Mutating a nanobody against a COQ10 START domain protein

The starting design was a 113-residue nanobody modelled against a coenzyme Q-binding protein COQ10 START domain-containing protein from a Deltaproteobacteria bacterium. All structures and binding outcomes here were computed, and none was measured.

Target sequence: MRLFTFILSFIIIQNITYGGELMSPIDTGFDIKSVLPLLNKGELGFVENSKVRPKQVSLFSLIEAKPDKVWEVLTDYEHYPEIFPSVLECKVAKMEGDTTFVDYKLDAVLYSIKYRLKHRHIPDKSIEISVVSGDLKSGEYRYDLYPYEDKTVLIYSIKASATDTSFILKKIVKKQPTMDEAINISTAIITLNNIKDAVKKRAKDNK

Starting nanobody: EVQLVESGGGVVQPGGSLRLSCVASRIIVSLSLIAWYRQTPGNQRDWLATIFGGSFTEYADSVKGRFTVSRDNAKNTVYLQMNSLRPEDTALYYCRDVLRAYWGQGTLVTVSS

Predicted structure:
Amino acid sequence: MRLFTFILSFIIIQNITYGGELMSPIDTGFDIKSVLPLLNKGELGFVENSKVRPKQVSLFSLIEAKPDKVWEVLTDYEHYPEIFPSVLECKVAKMEGDTTFVDYKLDAVLYSIKYRLKHRHIPDKSIEISVVSGDLKSGEYRYDLYPYEDKTVLIYSIKASATDTSFILKKIVKKQPTMDEAINISTAIITLNNIKDAVKKRAKDNK
Amino acid sequence: EVQLVESGGGVVQPGGSLRLSCVASRIIVSLSLIAWYRQTPGNQRDWLATIFGGSFTEYADSVKGRFTVSRDNAKNTVYLQMNSLRPEDTALYYCRDVLRAYWGQGTLVTVSS
Repeated sequence: MRLFTFILSFIIIQNITYGGELMSPIDTGFDIKSVLPLLNKGELGFVENSKVRPKQVSLFSLIEAKPDKVWEVLTDYEHYPEIFPSVLECKVAKMEGDTTFVDYKLDAVLYSIKYRLKHRHIPDKSIEISVVSGDLKSGEYRYDLYPYEDKTVLIYSIKASATDTSFILKKIVKKQPTMDEAINISTAIITLNNIKDAVKKRAKDNK
Repeated sequence: EVQLVESGGGVVQPGGSLRLSCVASRIIVSLSLIAWYRQTPGNQRDWLATIFGGSFTEYADSVKGRFTVSRDNAKNTVYLQMNSLRPEDTALYYCRDVLRAYWGQGTLVTVSS
């Protein structure tokens, strides 16, 4: 058994003109079924082909659990510090219909940042996430869950600049702006691996 | 668990050199954003240098020209080459993946005659 997730990353540049909003890759006409054999071997990453930043980054990963088990991890906000080590605190502030507002404290290495995110849920299918307030100025994120046999293709999309999360990242992006996409790909890989580990751990604990 | 272990610290005279090592487990350093920091007693940690991707490096002004960060992908190791060392470089040195919440024990560098 390998110690690390085998990562097979493909960058596909698509010429898409849009209004600057985050889009689900499923809704862009992308044929997810055609890439399922590759997902058995690793993750797939996509970067939006646009002249305007921030560019959308989407990462596809196959999780060995049904969508409802993945959903339980994704929506367990009060336990996010146990799932995502960089999340120091995570608390549900309020709930309005399908939307949950969550307050985060994030480790920014030499300091911490605090912000509120809005999470709009379609159970077992998607979570749309946007910045409400705090130290993050803007950003859109989403999870999409696509069922595949007894498994889930989890898609994590980021349309945000990493410059708000730490001064080191700000320095990197100022010197070389294309690193914003590279940082977001790295963040997405880490995020998906933490989710995989949490799903796996919960499955083990229930046996 | 992910671990980054610092080593290579020691005692060196002013003007001397040391190379610190940061050996990673359960992550791939060539795909990671790794940075070096140092800390003196009673003070916060200071950022020194960062390495990311194929060739991106960046340095704090206080060490630019004297310190060099590098990587050996086969050994899954990041290095900090420290030249022209000064007494004010005496500190506990750490490496960390910028995107992960982890601090190791560090490695002590003492610059003294």

Residues were numbered sequentially along each chain, without an antibody numbering scheme. The binder lay against a largely hydrophobic, helical stretch of the target. Its L33 in CDR1 and F52 and F56 in CDR2 together covered target I172, M179, A182 and I183, while its E58 formed salt bridges with target K171 and K175. In CDR3, V98, L99 and R100 reached target residues from I168 to I190, and R96 paired with target D107. Framework residues Y37 and W103 rested on the target loop at V109 and L110. Each step was made on the best design so far, called the baseline, and compared with it.

Step 1. The mutation was A to W at position 101 in CDR3, where the alanine had rested against target P85 and D107. There was reason to expect that this made binding weaker, and the baseline was kept. The variant could not be placed on the target with confidence. The large indole ring may have been too much for a space occupied by a methyl group.

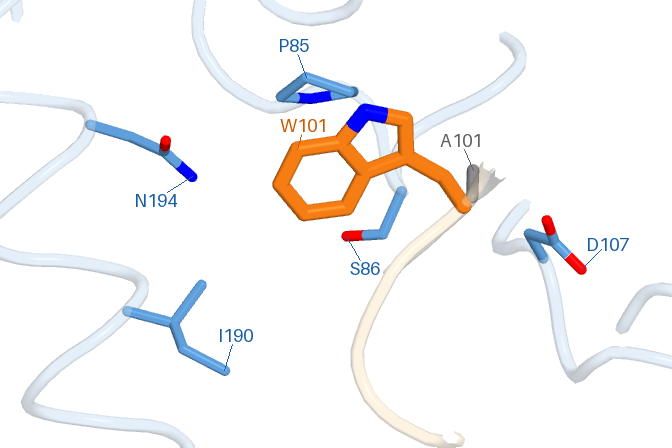
A to W at position 101 near target P85, S86 and D107, with the old side chain gray, the new one orange and target residues blue. Only one of the repeated predictions is pictured each time, with dashes for its possible hydrogen bonds; a bond that most other predictions lack is treated as absent in the text.

Step 2. The mutation was L to F at position 33 in CDR1, where the leucine had touched only target I172. Predicted binding by the variant far surpassed that of the baseline, and it became the new baseline. F33 kept I172 and also reached target M179, A182 and I183. The longer, flat ring probably covered nonpolar helical surface that leucine had left unfilled.

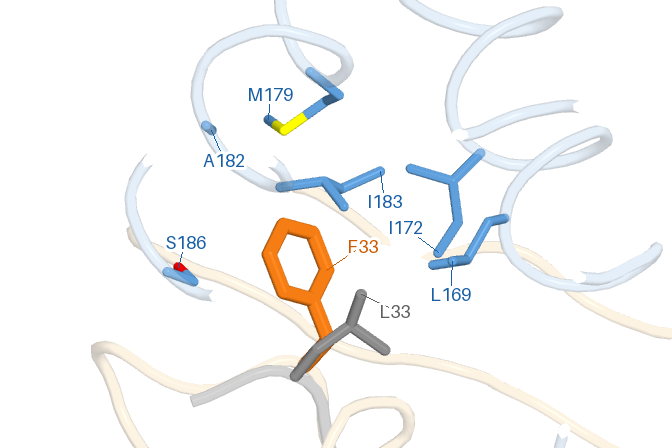
L to F at position 33, with target I172, M179, A182 and I183.

Step 3. The mutations were F to W at position 33, R to G at position 100 and A to R at position 101. F33 had covered target I172, M179, A182 and I183, R100 had lain on I190, and A101 had met P85, S86 and D107. With these mutations, the model suggested, the binder might well bind much less avidly, so they were dropped. No reliable pose emerged. Crowding at 33 or 101 and the loss of a side chain at 100 were all plausible causes, which this step could not separate.

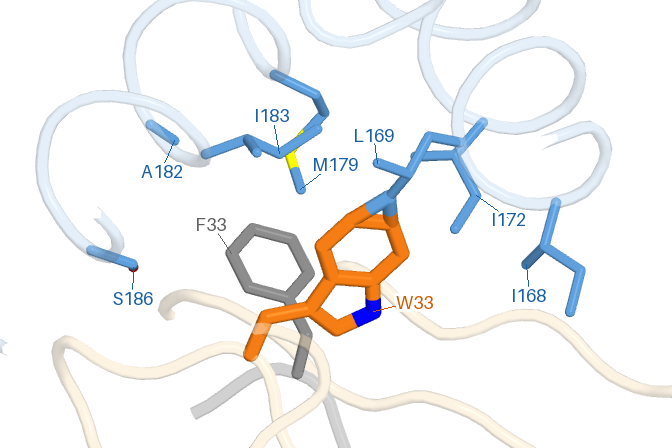
F to W at position 33, with target I172, M179, A182 and I183.

Step 4. The mutations, both in CDR2, were G to P at position 54 and E to D at position 58. G54 had made no lasting target contact, while E58 had formed salt bridges with target K171 and K175. What the pair did, basically, was boost predicted binding, and both entered the baseline. P54 stayed clear of the target, and D58 kept the salt bridges while leaning on K175 in place of K171. Binder T50 now met target I172, R96 gained a hydrogen bond to the V109 backbone, and the L99 backbone gained one to S86. Binder Y37, W47 and V98 let go of target I168, F167 and L169, respectively. Proline may have stiffened the loop, or the shorter acid may have adjusted the seating, but neither was tested alone.

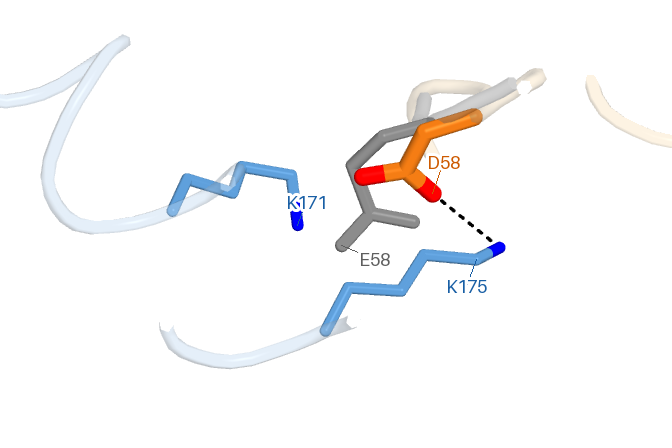
E to D at position 58, with target K171 and K175.

Step 5. The mutations were F to Y at position 33 and R to Y at position 100. F33 had spanned target I172, M179, A182 and I183, and R100 had touched I190. There was reason to expect much weaker binding, and the baseline stood. Y33 retained only I183, and Y100 lay against target P85 instead of I190. Binder Y37 and V98 regained their earlier partners, but T50 lost I172, F56 lost M179, and R96 lost its hydrogen bond to V109. A hydroxyl on the nonpolar patch may have been costly, though either tyrosine could have contributed.

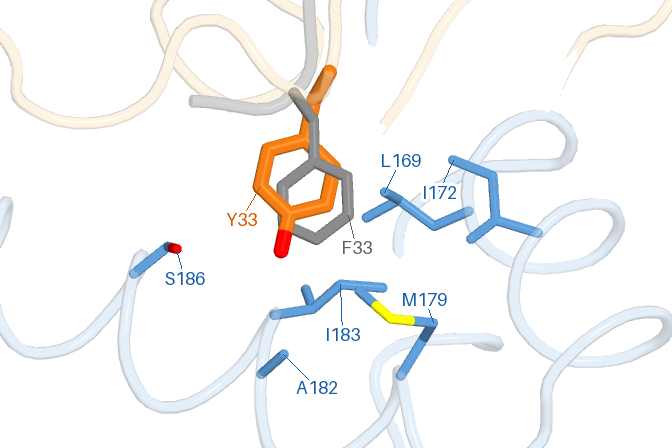
F to Y at position 33, with target I172, M179, A182 and I183.

Step 6. The mutation was F to I at position 52 in CDR2, where the ring had rested on target M179 and A182. Computed binding by the variant trailed far behind that of the baseline, which was retained. I52 touched I172 and M179, while binder F33 lost both. The hydrogen bond from R96 to target V109 also went, although Y37, V98 and A101 picked up contacts. In this sequence context, the branched side chain seemed to unsettle the neighboring packing.

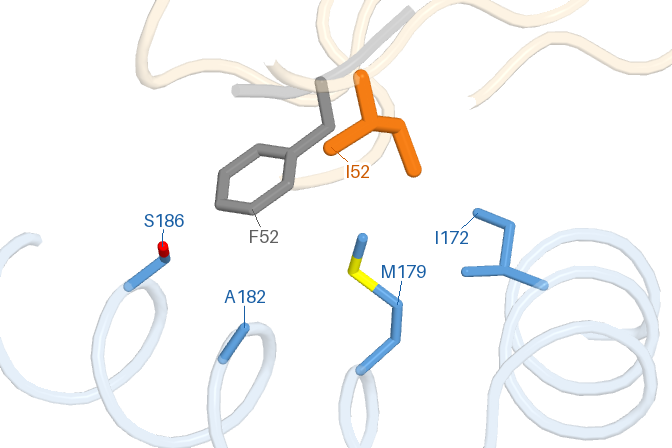
F to I at position 52, with target I172, M179 and A182.

Step 7. The mutations were F to V at position 56, D to G at position 58 and A to I at position 101. F56 had covered target I172, K175, Q176 and M179, D58 had paired with K171 and K175, and A101 had touched D107 and hydrogen bonded through its backbone to S86. With this set, the binder was predicted to bind far less avidly, and none of it was kept. The model found no dependable placement. Losing a broad ring and a complementary charge together was a likely cause, and added bulk at 101 may have compounded it.

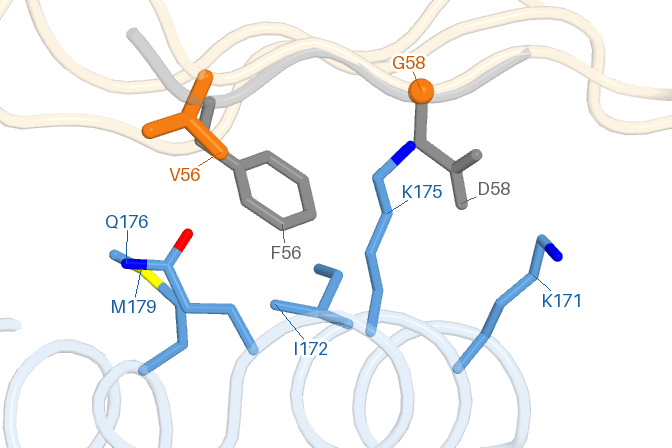
F to V at position 56 and D to G at position 58, overlaid on the earlier design's pose, with target K171, I172, K175 and M179.

Step 8. The mutations were I to D at position 28, F to D at position 56 and A to F at position 101. I28 in CDR1 had no steady partner, F56 had lain across target I172, K175, Q176 and M179, and A101 had sat by S86 and D107. What they did was sharply reduce predicted binding, leaving the baseline in place. The pose was again uncertain. A carboxylate facing I172 and M179, or a ring in the alanine's place, could have been responsible.

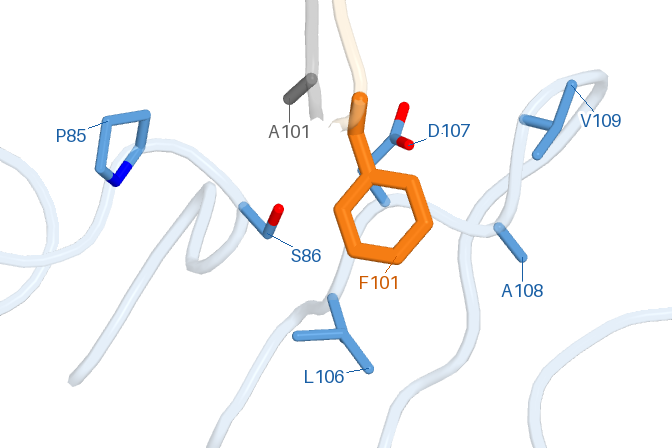
A to F at position 101, overlaid on the earlier design's pose, with target P85, S86 and D107.

Step 9. The mutation was R to L at position 100 in CDR3, where the arginine had lain on target I190. There was reason to expect that this made binding much weaker, and it was discarded. L100 still touched I190, so the local contact did not explain the result. As in steps 5 and 6, binder Y37 and V98 regained target I168 and L169 while R96 lost its hydrogen bond to V109, perhaps marking a less favorable seating.

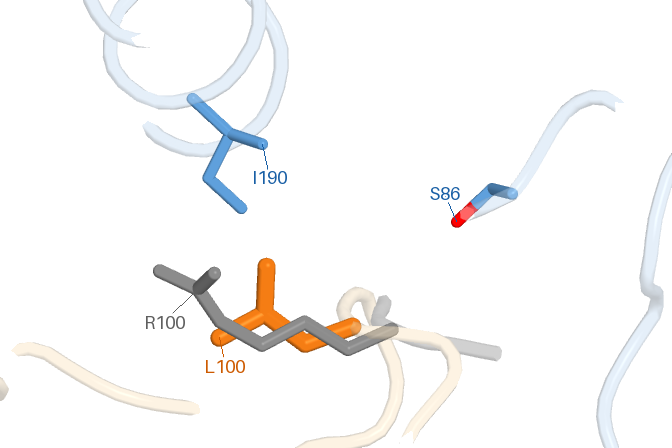
R to L at position 100, with target S86 and I190.

Step 10. The mutation was F to Y at position 33, this time alone, replacing the ring that covered target I172, M179, A182 and I183. Predicted binding fell far short of the baseline's, and F33 stayed. No trustworthy pose was obtained. One added hydroxyl was enough for this loss, probably because the nonpolar patch offered it little room and no good hydrogen-bonding partner.

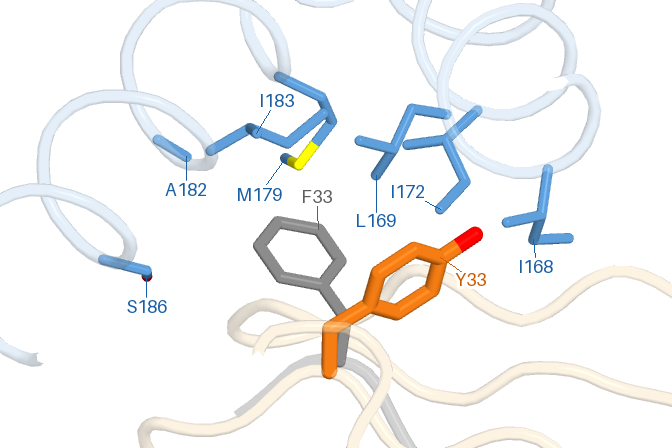
F to Y at position 33, overlaid on the earlier design's pose, with target I172, M179, A182 and I183.

Step 11. The mutation was F to Y at position 56, whose ring had met target I172, K175, Q176 and M179. With tyrosine there, the modelled binder might well bind about as before, and the baseline was unchanged. Y56 kept the same partners, although the hydrogen bond from binder L99 to target S86 disappeared. This more polar site, beside a lysine and a glutamine, probably accommodated a hydroxyl more easily than the site at 33.

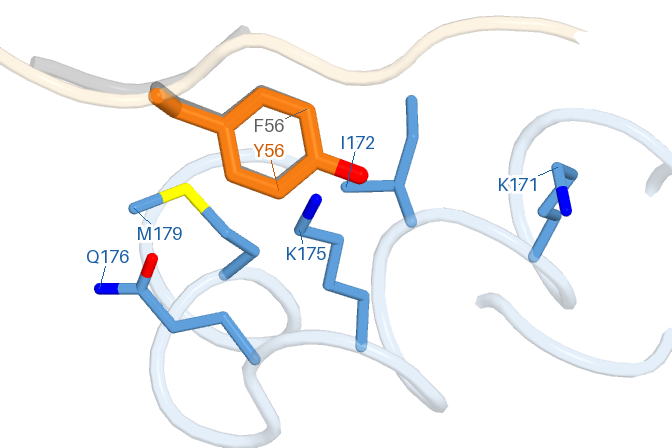
F to Y at position 56, with target I172, K175, Q176 and M179.

Step 12. The mutations, all in CDR3, were R to H at position 96, V to A at position 98 and L to F at position 99. R96 had bonded to target D107 and the V109 backbone, V98 had touched I168, and L99 had contacted S86, L169, S186 and I190. What they did, basically, was cut predicted binding heavily, and they were set aside. The variant had no convincing pose. Histidine, shorter and mostly neutral, was unlikely to replace the salt bridge, but altered packing at 98 and 99 could have mattered as much.

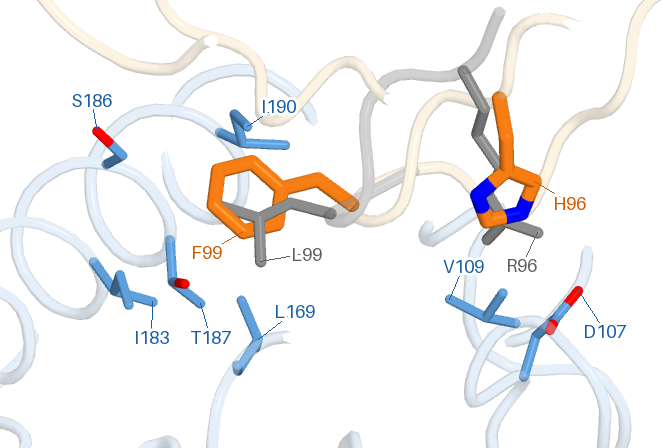
L to F at position 99 and R to H at position 96, with target D107, V109, L169, S186 and I190.

Step 13. The mutations were I to D at position 28, F to I at position 52 and T to R at position 57. I28 had no steady target contact, F52 had rested on target M179 and A182, and the T57 backbone had hydrogen bonded to K175. There was reason to expect stronger binding, and all three joined the baseline. D28 remained off the target, R57 kept the backbone bond, and I52 touched I172 and M179. Binder F33 lost I172 and L99 lost its bond to S86, but unlike in step 6, R96 held its bond to V109. Since isoleucine at 52 had fared badly alone, D28, R57 or both apparently changed its effect. The contacts did not show how.

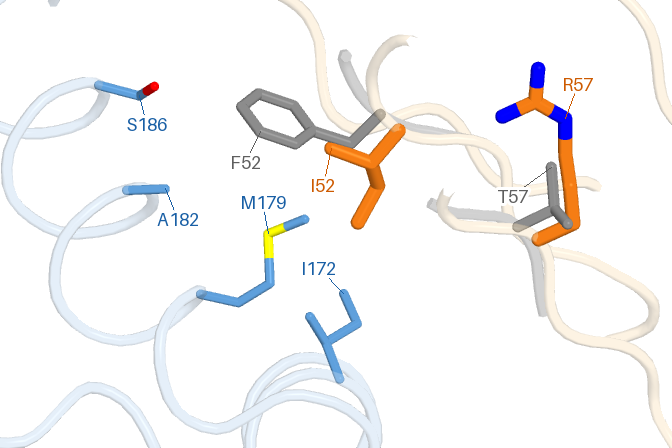
F to I at position 52 and T to R at position 57, with target I172, M179 and A182.

Step 14. The mutations were F to M at position 56 and R to M at position 57. F56 had covered target I172, K175, Q176 and M179, and the R57 backbone had bonded to K175. Computed binding by the variant lagged well behind that of the baseline, and neither was kept. M56 reached only K175 and Q176, and M57 merely grazed K175. Binder D58 lost its salt bridge to K175 and R96 its bond to V109, while Y37, W47 and V98 recovered their starting contacts. The flexible methionines together may have failed to hold CDR2 against the helices.

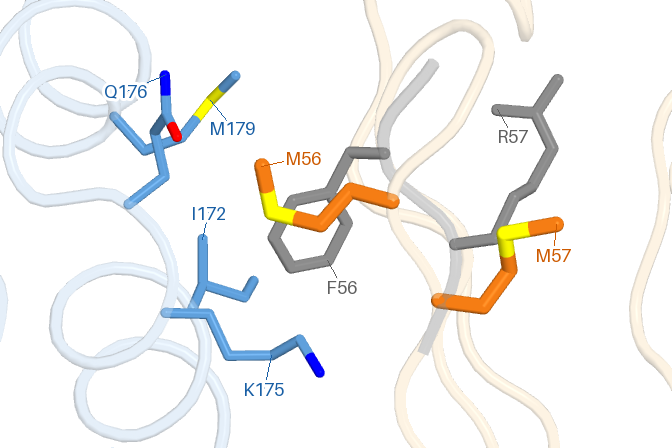
F to M at position 56 and R to M at position 57, with target I172, K175, Q176 and M179.

Step 15. The mutation was F to W at position 33, where the ring by then rested on target A182 and I183. With tryptophan, the binder was expected to bind far less avidly, and the baseline remained. The pose shifted, W33 had no stable target contact, and binder T50 lost I172. The indole was probably too large for the site, consistent with step 3.

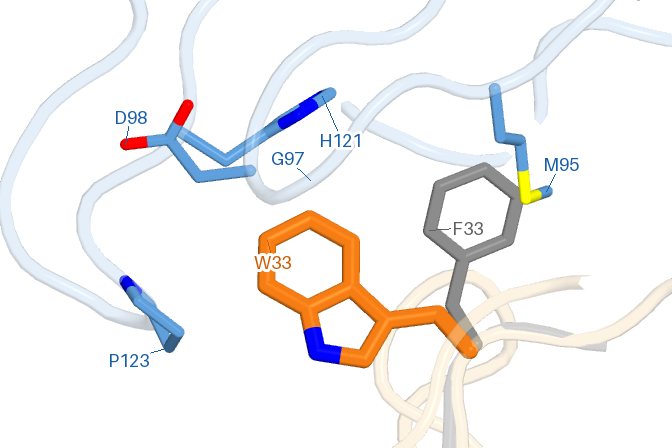
F to W at position 33, with the old binder overlaid on the new pose and target M95, G97, D98, H121 and P123 drawn.

The best design was the one from step 13, carrying D28, F33, I52, P54, R57 and D58. It had a confidently modelled interface and was predicted to bind far better than the start.

Final nanobody: EVQLVESGGGVVQPGGSLRLSCVASRIDVSLSFIAWYRQTPGNQRDWLATIIGPSFRDYADSVKGRFTVSRDNAKNTVYLQMNSLRPEDTALYYCRDVLRAYWGQGTLVTVSS

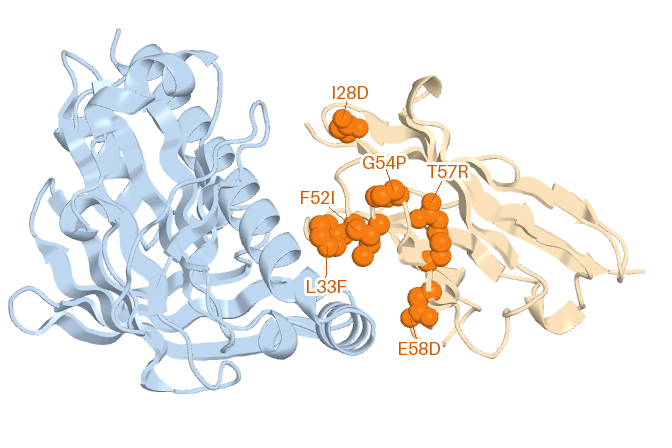
The whole final complex, with the target pale blue, the binder pale orange and side chains that differ from the start as orange spheres.

For this target, the predictions favored hydrophobic cover of the helical surface around I172, M179, A182 and I183, flanked by complementary charges. Binder position 33 did best with phenylalanine, and position 56 with phenylalanine or tyrosine. An acid at 58 faced target K171 and K175, and the backbone at 57 bonded to K175. R96 paired with target D107 and the V109 backbone, and arginine was preferred to leucine at 100. V98, L99 and framework residues Y37, W47 and W103 supplied further nonpolar packing, though they were not tested singly.

The predictions argued against tyrosine or tryptophan at 33 and against bulk in place of alanine at 101. Every variant lacking an aromatic ring at 56 also fared poorly, though each carried other mutations. Isoleucine at 52 was favored only alongside D28 and R57, and P54 and D58 were supported only as a pair, so these were best carried forward in their tested combinations.